The target is a DUF4265 domain-containing protein.

Target sequence: MAEDILQVTIDGVTYVSHEDPAWRCEQNYMAMVDLAPFDLGGMFEQLWLRELDEGGGYEVCCIPFYAYGLALGDVVRRSGADTVGSLISKSGRRALRVFFAEPRPSVDSRSVLRGAVESAGLLSEWNGDRHVAIDVPDISVMQPVFDSVQGEIENGSAFWEWSDSKNFR

Starting binder: MSGYNLTINEETGTATVTTEDGEVVKENLDAEELASPNPSDETYIELDEGYVRVRKTIETPLGPVHFILRVKRR

In silico complex, binder last:
Amino acid sequence: MAEDILQVTIDGVTYVSHEDPAWRCEQNYMAMVDLAPFDLGGMFEQLWLRELDEGGGYEVCCIPFYAYGLALGDVVRRSGADTVGSLISKSGRRALRVFFAEPRPSVDSRSVLRGAVESAGLLSEWNGDRHVAIDVPDISVMQPVFDSVQGEIENGSAFWEWSDSKNFR
Amino acid sequence: MSGYNLTINEETGTATVTTEDGEVVKENLDAEELASPNPSDETYIELDEGYVRVRKTIETPLGPVHFILRVKRR
């Protein structure tokens, strides 16, 4: 079983990686998003991309963990060799991110959420054991996912956010 | 628990691998060696301007650990 480093920190600068990108077989490029505009200074998120045949566009092949205003299937330009530039077009998909505090002794709420996501047929990526990004092509299928974690949200053992709660740029 | 963190301190020239919760797995790695091109590196993605992203491996007491790093090909 391969073990992957989730992030690399070099002299206080952290680079987040996607271990298991949602569109695994399509990606052929990688570029970083500076997370400072999102109040995460000192962090970059490395996104897997697929270079498109035309227009200098790159399709996002993973579900962003931290970057706002981007989702699976969005098309971006690059800036320089390995930085994500401007947003060209939206795919129409959203991403819901869920963060868990410490696990509960008697119930593994992460396993309950994972089961709900799988039962709904949704793609997801886990950033370690307590942070998940869920691809949302259609919000109408999300109610079981919301229900599966609502108690943890209300009692503060988890929190969630939409990736499009802020614009990319 | 399935992930690791790599911390590189270029001033001291050392690097440390920890678990997600911060438990030390391996320490006092040579930071310059990790950042240098190595024949055992697996080329992952070719970028512009002579850069590549490569998959590197660190041997630890818990087994091999992989990470992706950008290096400039010479």

Every structure and binding outcome here is computed, not measured.

Q: Is the binder change N5→D/E11→R/I45→V expected to be affinity-enhancing or affinity-reducing?

A: Expected to be reducing. Binder N5 and E11 only graze the target, while I45 rests against target N28, Y29, M30 and W48. The shorter valine may cover that patch less well, but the variant has no reliable pose to check. The parent sequence, meaning the best design so far, changes only when a round improves on it.

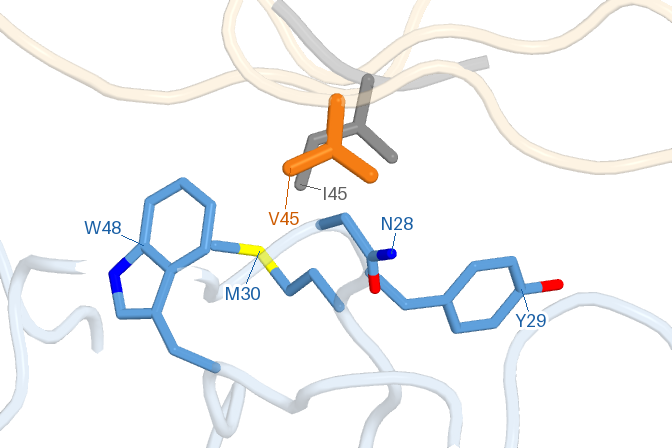
I45→V near target Y29, M30 and W48, with the old side chain gray, the new one orange and target residues blue. Throughout, dashed lines are the polar contacts of just the one model drawn; the description keeps to bonds found in a majority of the models.

Q: Is the interaction with the target likely to be reinforced by L6→V/N9→H/I45→A?

A: No, it is predicted to be undermined. Binder L6 nestles against target I5 and V8, whereas N9 is peripheral. Shrinking both L6 and I45 plausibly costs hydrophobic contact at separate patches, though the new binding mode is uncertain.

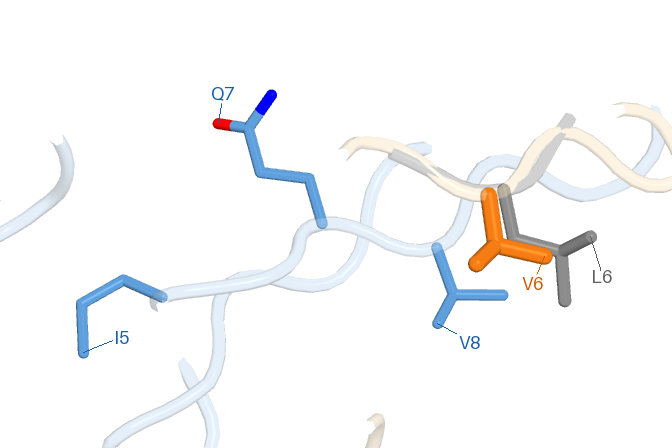
L6→V beside target I5, Q7 and V8.

Q: Weaker or stronger: the binder with M1→L/Y4→L/P64→N?

A: Much weaker, by prediction. Binder Y4 lies against target E3 and I5 and forms backbone hydrogen bonds with target D4 and L6. Losing its ring is one suspect, although binder M1 and P64, which hardly reach the target, change too.

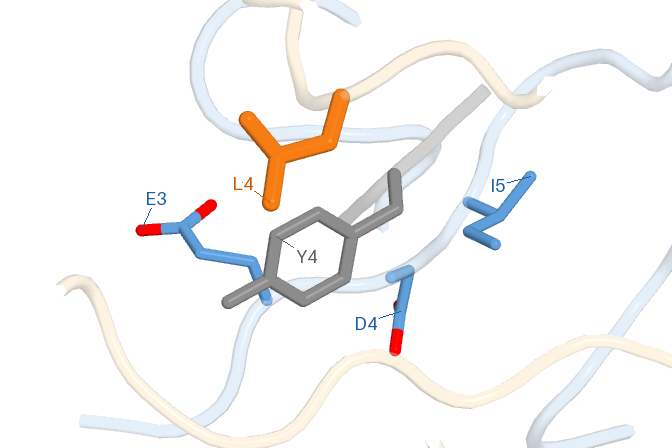
Y4→L beside target E3, D4 and I5.

Q: Is I45→Y/E46→F/D48→W/I68→Y expected to raise or lower affinity?

A: Expected to lower it sharply. Binder I45 and I68 both lean on target W48, E46 skims target Y29, and D48 forms a salt bridge with target R78. The bulky aromatics remove that charge pair and may crowd the interface.

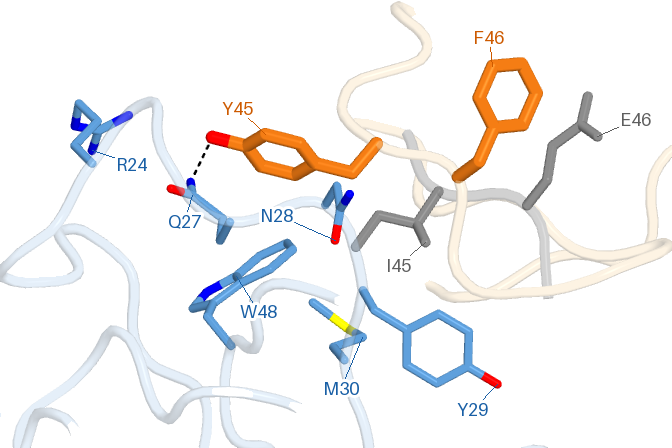
I45→Y/E46→F near target N28, Y29, M30 and W48.

Q: Is E20→L/D21→A/R70→V likely to reinforce the interaction?

A: No, modelled binding is badly undermined. In the parent sequence, E20 hydrogen-bonds to the backbone of target D129, while D21 and R70 pair with target R130 and D82. Nonpolar side chains cannot make these bonds, but which loss matters is unresolved.

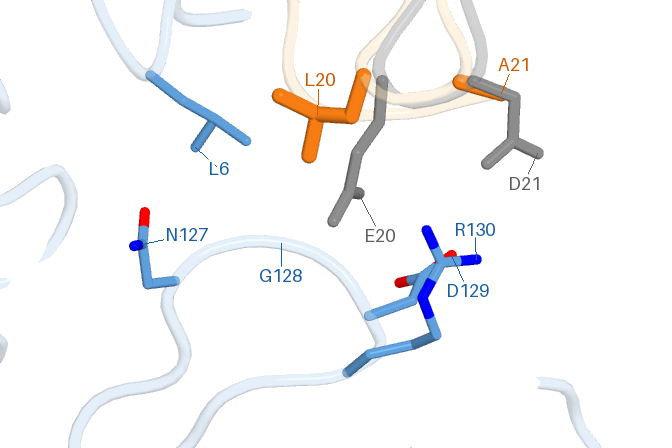
E20→L/D21→A, overlaid on the parent pose, near target G128, D129 and R130.

Q: Does I8→G/Y44→R/R53→P/H66→Y make the binder weaker or stronger?

A: Far weaker in the prediction. Binder I8 contacts target I10, Y44 meets target W48, R53 reaches target M30, Q46 and D82, and H66 touches target A2. All sit in strands, which flexible glycine and backbone-restricting proline tend to destabilize, so the fold itself may suffer.

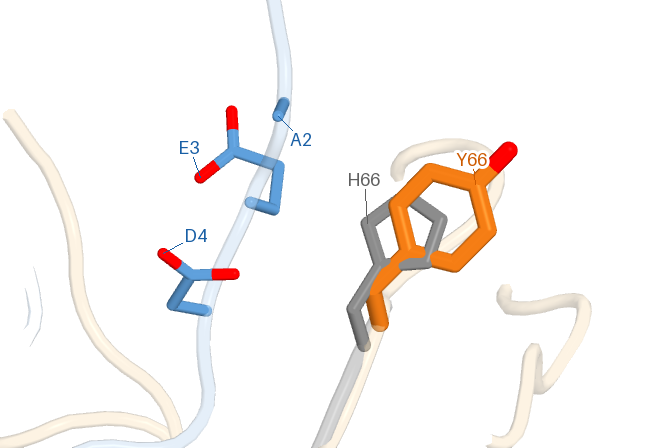
H66→Y, overlaid on the parent pose, near target A2, E3 and D4.

Q: Should we expect I8→L/E10→T/I45→V/R53→V to enhance or reduce affinity?

A: It is expected to reduce it. Binder I8 and E10 engage target I10 and D11, while I45 and R53 share target M30. Every variant so far that alters I45 has lost ground, but always alongside other mutations, and no dependable pose settles the cause here.

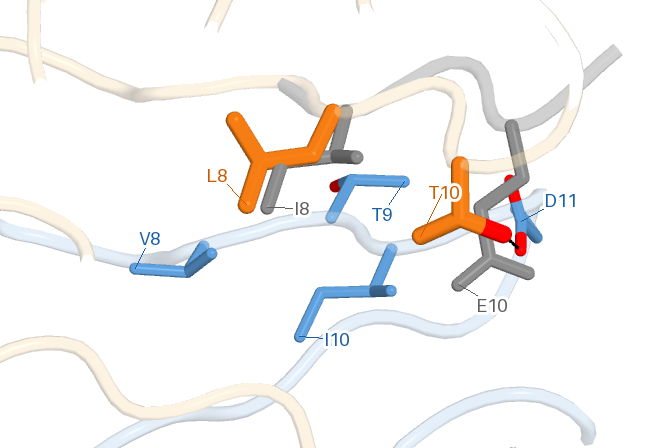
I8→L/E10→T beside target T9, I10 and D11.

Q: Is the interaction likely to be reinforced by N5→R/L6→G/E20→L?

A: No, it is predicted to be severely undermined. Glycine removes the binder side chain that covers target I5 and V8, and may loosen the strand paired with target Q7 and T9. Leucine also cannot supply binder E20's hydrogen bond to target D129.

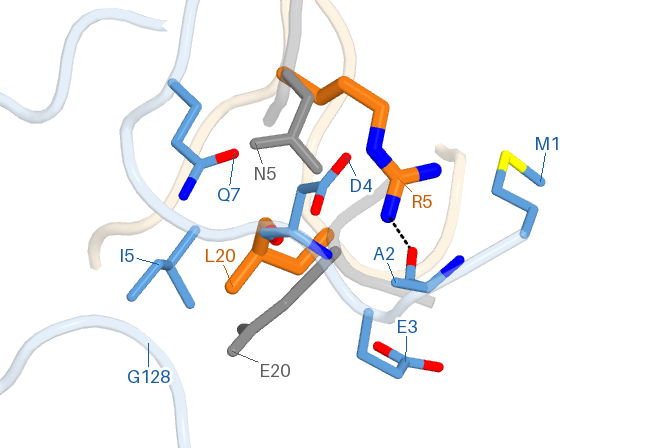
N5→R/E20→L with target I5, Q7 and G128.

Q: Weaker or stronger: the binder with L6→N/D48→Q/V65→K/H66→R?

A: Predicted to be much weaker. Binder L6 and V65 both shelter target I5, and polar or charged replacements are probably poor partners for that greasy side chain. Glutamine at binder position 48 also lacks the charge that pairs with target R78.

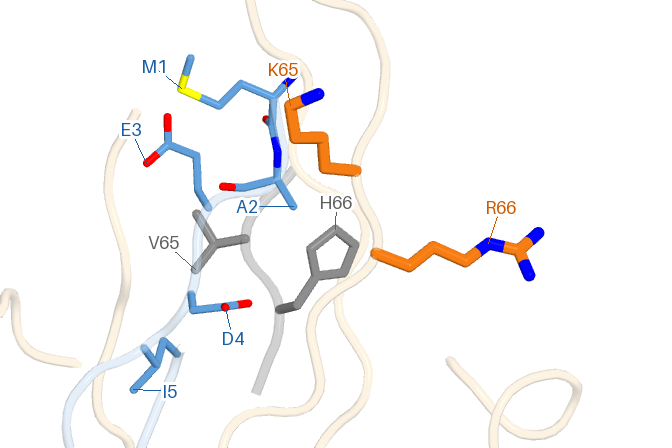
V65→K/H66→R, overlaid on the parent pose, near target A2, E3 and I5.

Q: Is G3→F/L6→N/P64→Y expected to be affinity-enhancing or affinity-reducing?

A: Expected to be strongly reducing. Binder G3 and P64 only brush the target's N-terminal stretch, and large rings may not fit there. Asparagine again replaces the leucine facing target I5 and V8, consistent with a need for hydrophobic contact.

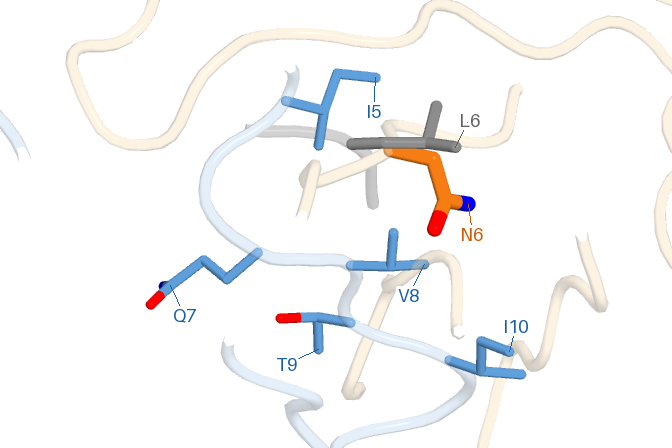
L6→N, overlaid on the parent pose, near target I5, Q7 and V8.

Q: Is Y4→N/E20→H/R70→N likely to reinforce binding?

A: No, computed binding falls steeply. The binder gives up its ring against target E3 and I5, its carboxylate bonded to the backbone of target D129, and its positive charge beside target D82. Any of these could contribute, and the variant cannot be placed with confidence.

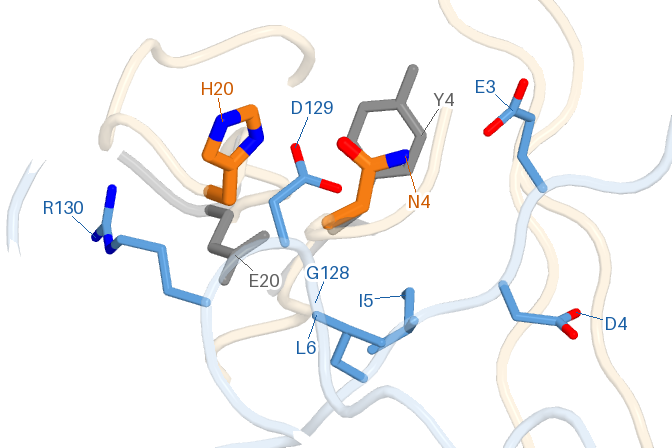
Y4→N/E20→H, overlaid on the parent pose, near target E3, I5 and D129.

Q: Is the binder weaker or stronger with Y51→Q/R53→V/H66→S?

A: Predicted to be much stronger, so this becomes the parent sequence. Binder V53 keeps arginine's contact with target M30 but drops its bonds to target Q46 and D82. Binder S66 leaves target A2 yet retains backbone pairing with target E3 and I5. Binder Q51 grazes target A81 and D82, where tyrosine made no steady contact.

Elsewhere, binder E49 and I68 pick up target A81 and E19, while I45 loses target M30 and R70 loses its salt bridge. Smaller side chains may let the surfaces settle together, though no single mutation can take the credit.

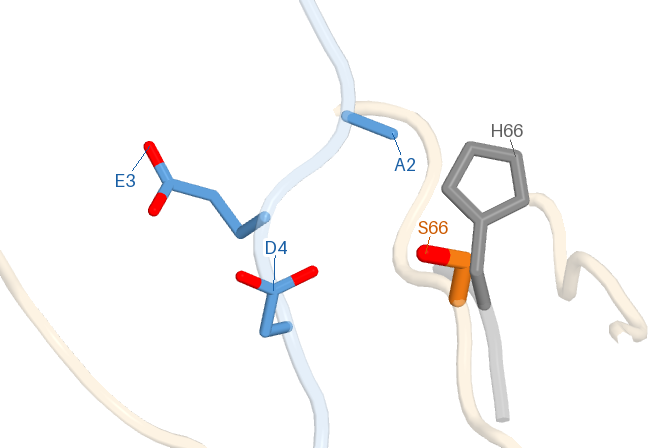
H66→S beside target A2, E3 and D4.

Q: Is G3→Y/L6→F/E10→D expected to raise or lower affinity?

A: Expected to lower it greatly, leaving no trustworthy pose. Phenylalanine is hydrophobic, but may be too bulky for leucine's place against target I5 and V8. Aspartate at binder position 10 keeps a negative charge where glutamate sits close to target D11.

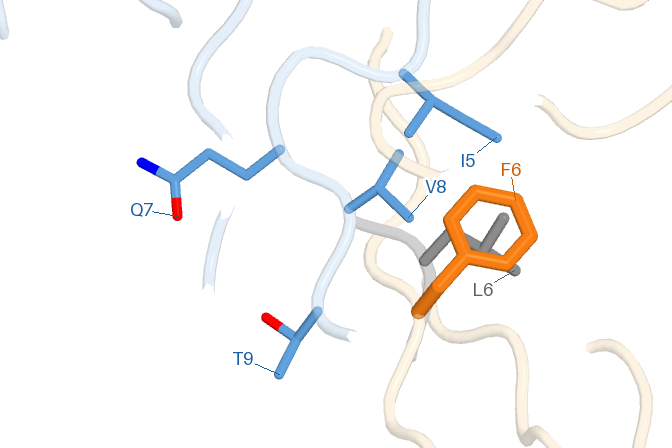
L6→F, overlaid on the parent pose, near target I5 and V8.

Q: Is the interaction likely to be reinforced by N5→H/I8→L/L62→D?

A: Yes, it is predicted to be reinforced, and all three mutations carry forward. Binder H5 rests on target Q7, which asparagine only skimmed. Binder L8 preserves isoleucine's contact with target I10 and its backbone bonds to target T9 and D11. Binder position 62 has no lasting target contact either way, so the contacts explain little of the gain.

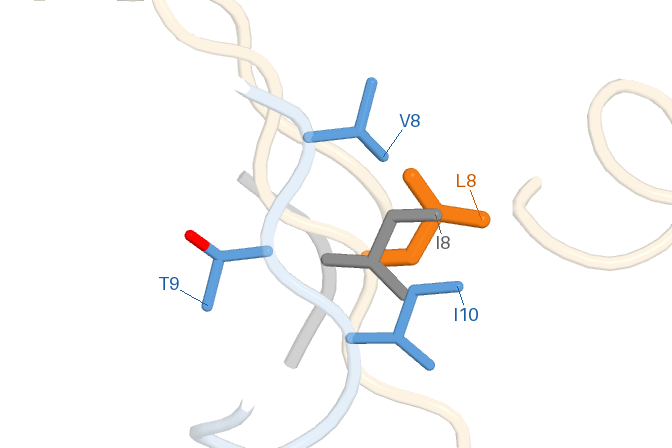
I8→L beside target V8, T9 and I10.

Q: Weaker or stronger: the binder with H5→N/E10→T/Q51→Y/R70→L?

A: Stronger as modelled, making this the parent sequence. Binder T10 removes a like-charge pairing with target D11 and adds a hydrogen bond to it. Binder L70 trades arginine's hydrogen bonds for packing against target M30 and M32, still touching target D82 and gaining a backbone bond to target Q46.

The restored binder Y51 now lies against target A81 and D82 and hydrogen-bonds to the latter, suggesting that its role depends on its neighbours. Binder N5 returns to glancing contact.

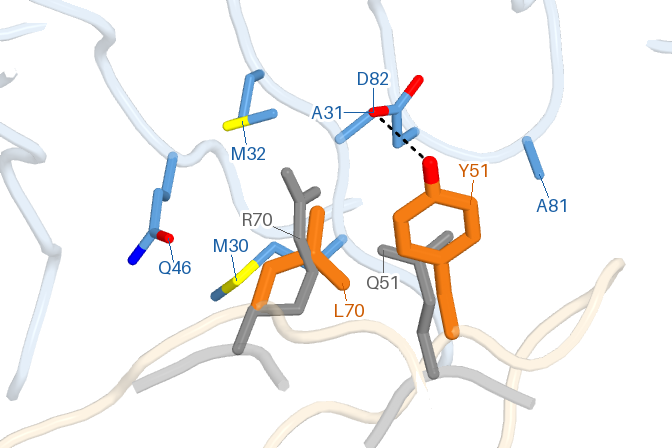
Q51→Y/R70→L near target M30, M32, A81 and D82.

Q: Is L6→Y/L8→F/D48→A expected to enhance or reduce affinity?

A: Expected to reduce it sharply. Binder Y6 keeps its backbone bonds but loses leucine's packing against target I5 and V8, and binder Y4 also slips off target I5. Binder A48 forfeits the salt bridge with target R78. New contacts, including binder F8 on target V8, apparently do not compensate.

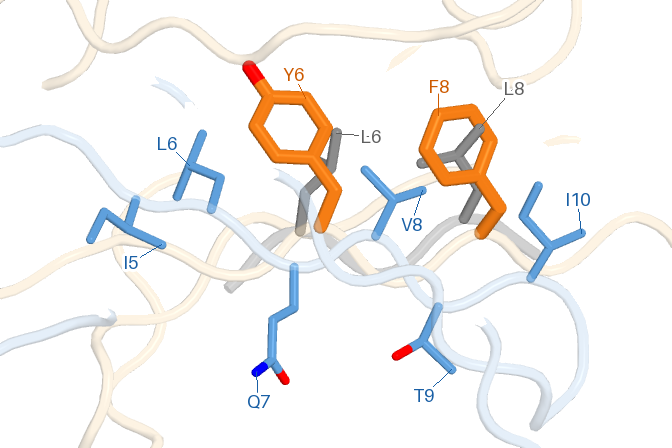
L6→Y/L8→F beside target I5, V8 and I10.

The best-ranked design comes from round 15. It differs from the start by I8→L/E10→T/R53→V/L62→D/H66→S/R70→L and is predicted to bind far more strongly, with a confidently modelled interface.

Final binder: MSGYNLTLNTETGTATVTTEDGEVVKENLDAEELASPNPSDETYIELDEGYVVVRKTIETPDGPVSFILLVKRR

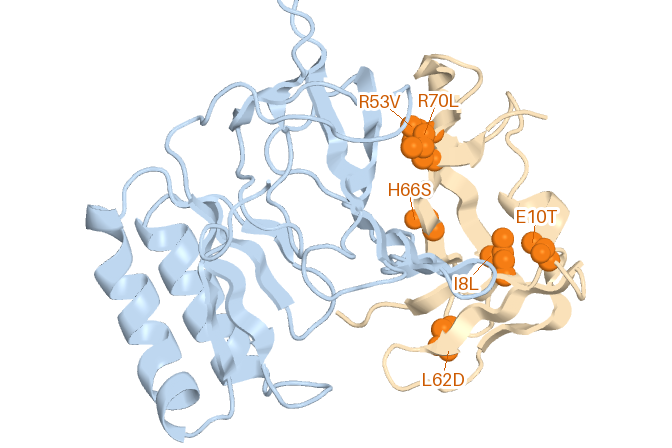
The final complex, with the target pale blue, the binder pale orange and side chains that differ from the start as orange spheres.

The predictions favor a binder that pairs its backbone with target residues 3 to 11, using binder positions 4, 6, 8, 64 and 66. Binder Y4, L6, L8, V65, F67 and L69 cover the hydrophobic target residues I5, V8 and I10. Leucine looks best at binder position 6: every smaller, polar or aromatic replacement comes with weaker predicted binding, though none is tested alone.

Around target M30, M32 and W48, the predictions favor aliphatic side chains at binder positions 45, 53, 68 and 70. At the polar edges, they favor a neutral hydrogen-bonding T10 for target D11, an acidic D48 for target R78 and an aromatic Y51 for target A81 and D82. They argue against glycine or proline substitutions in the contact strands, removing the binder's Y4 ring, and crowding target W48 with aromatics.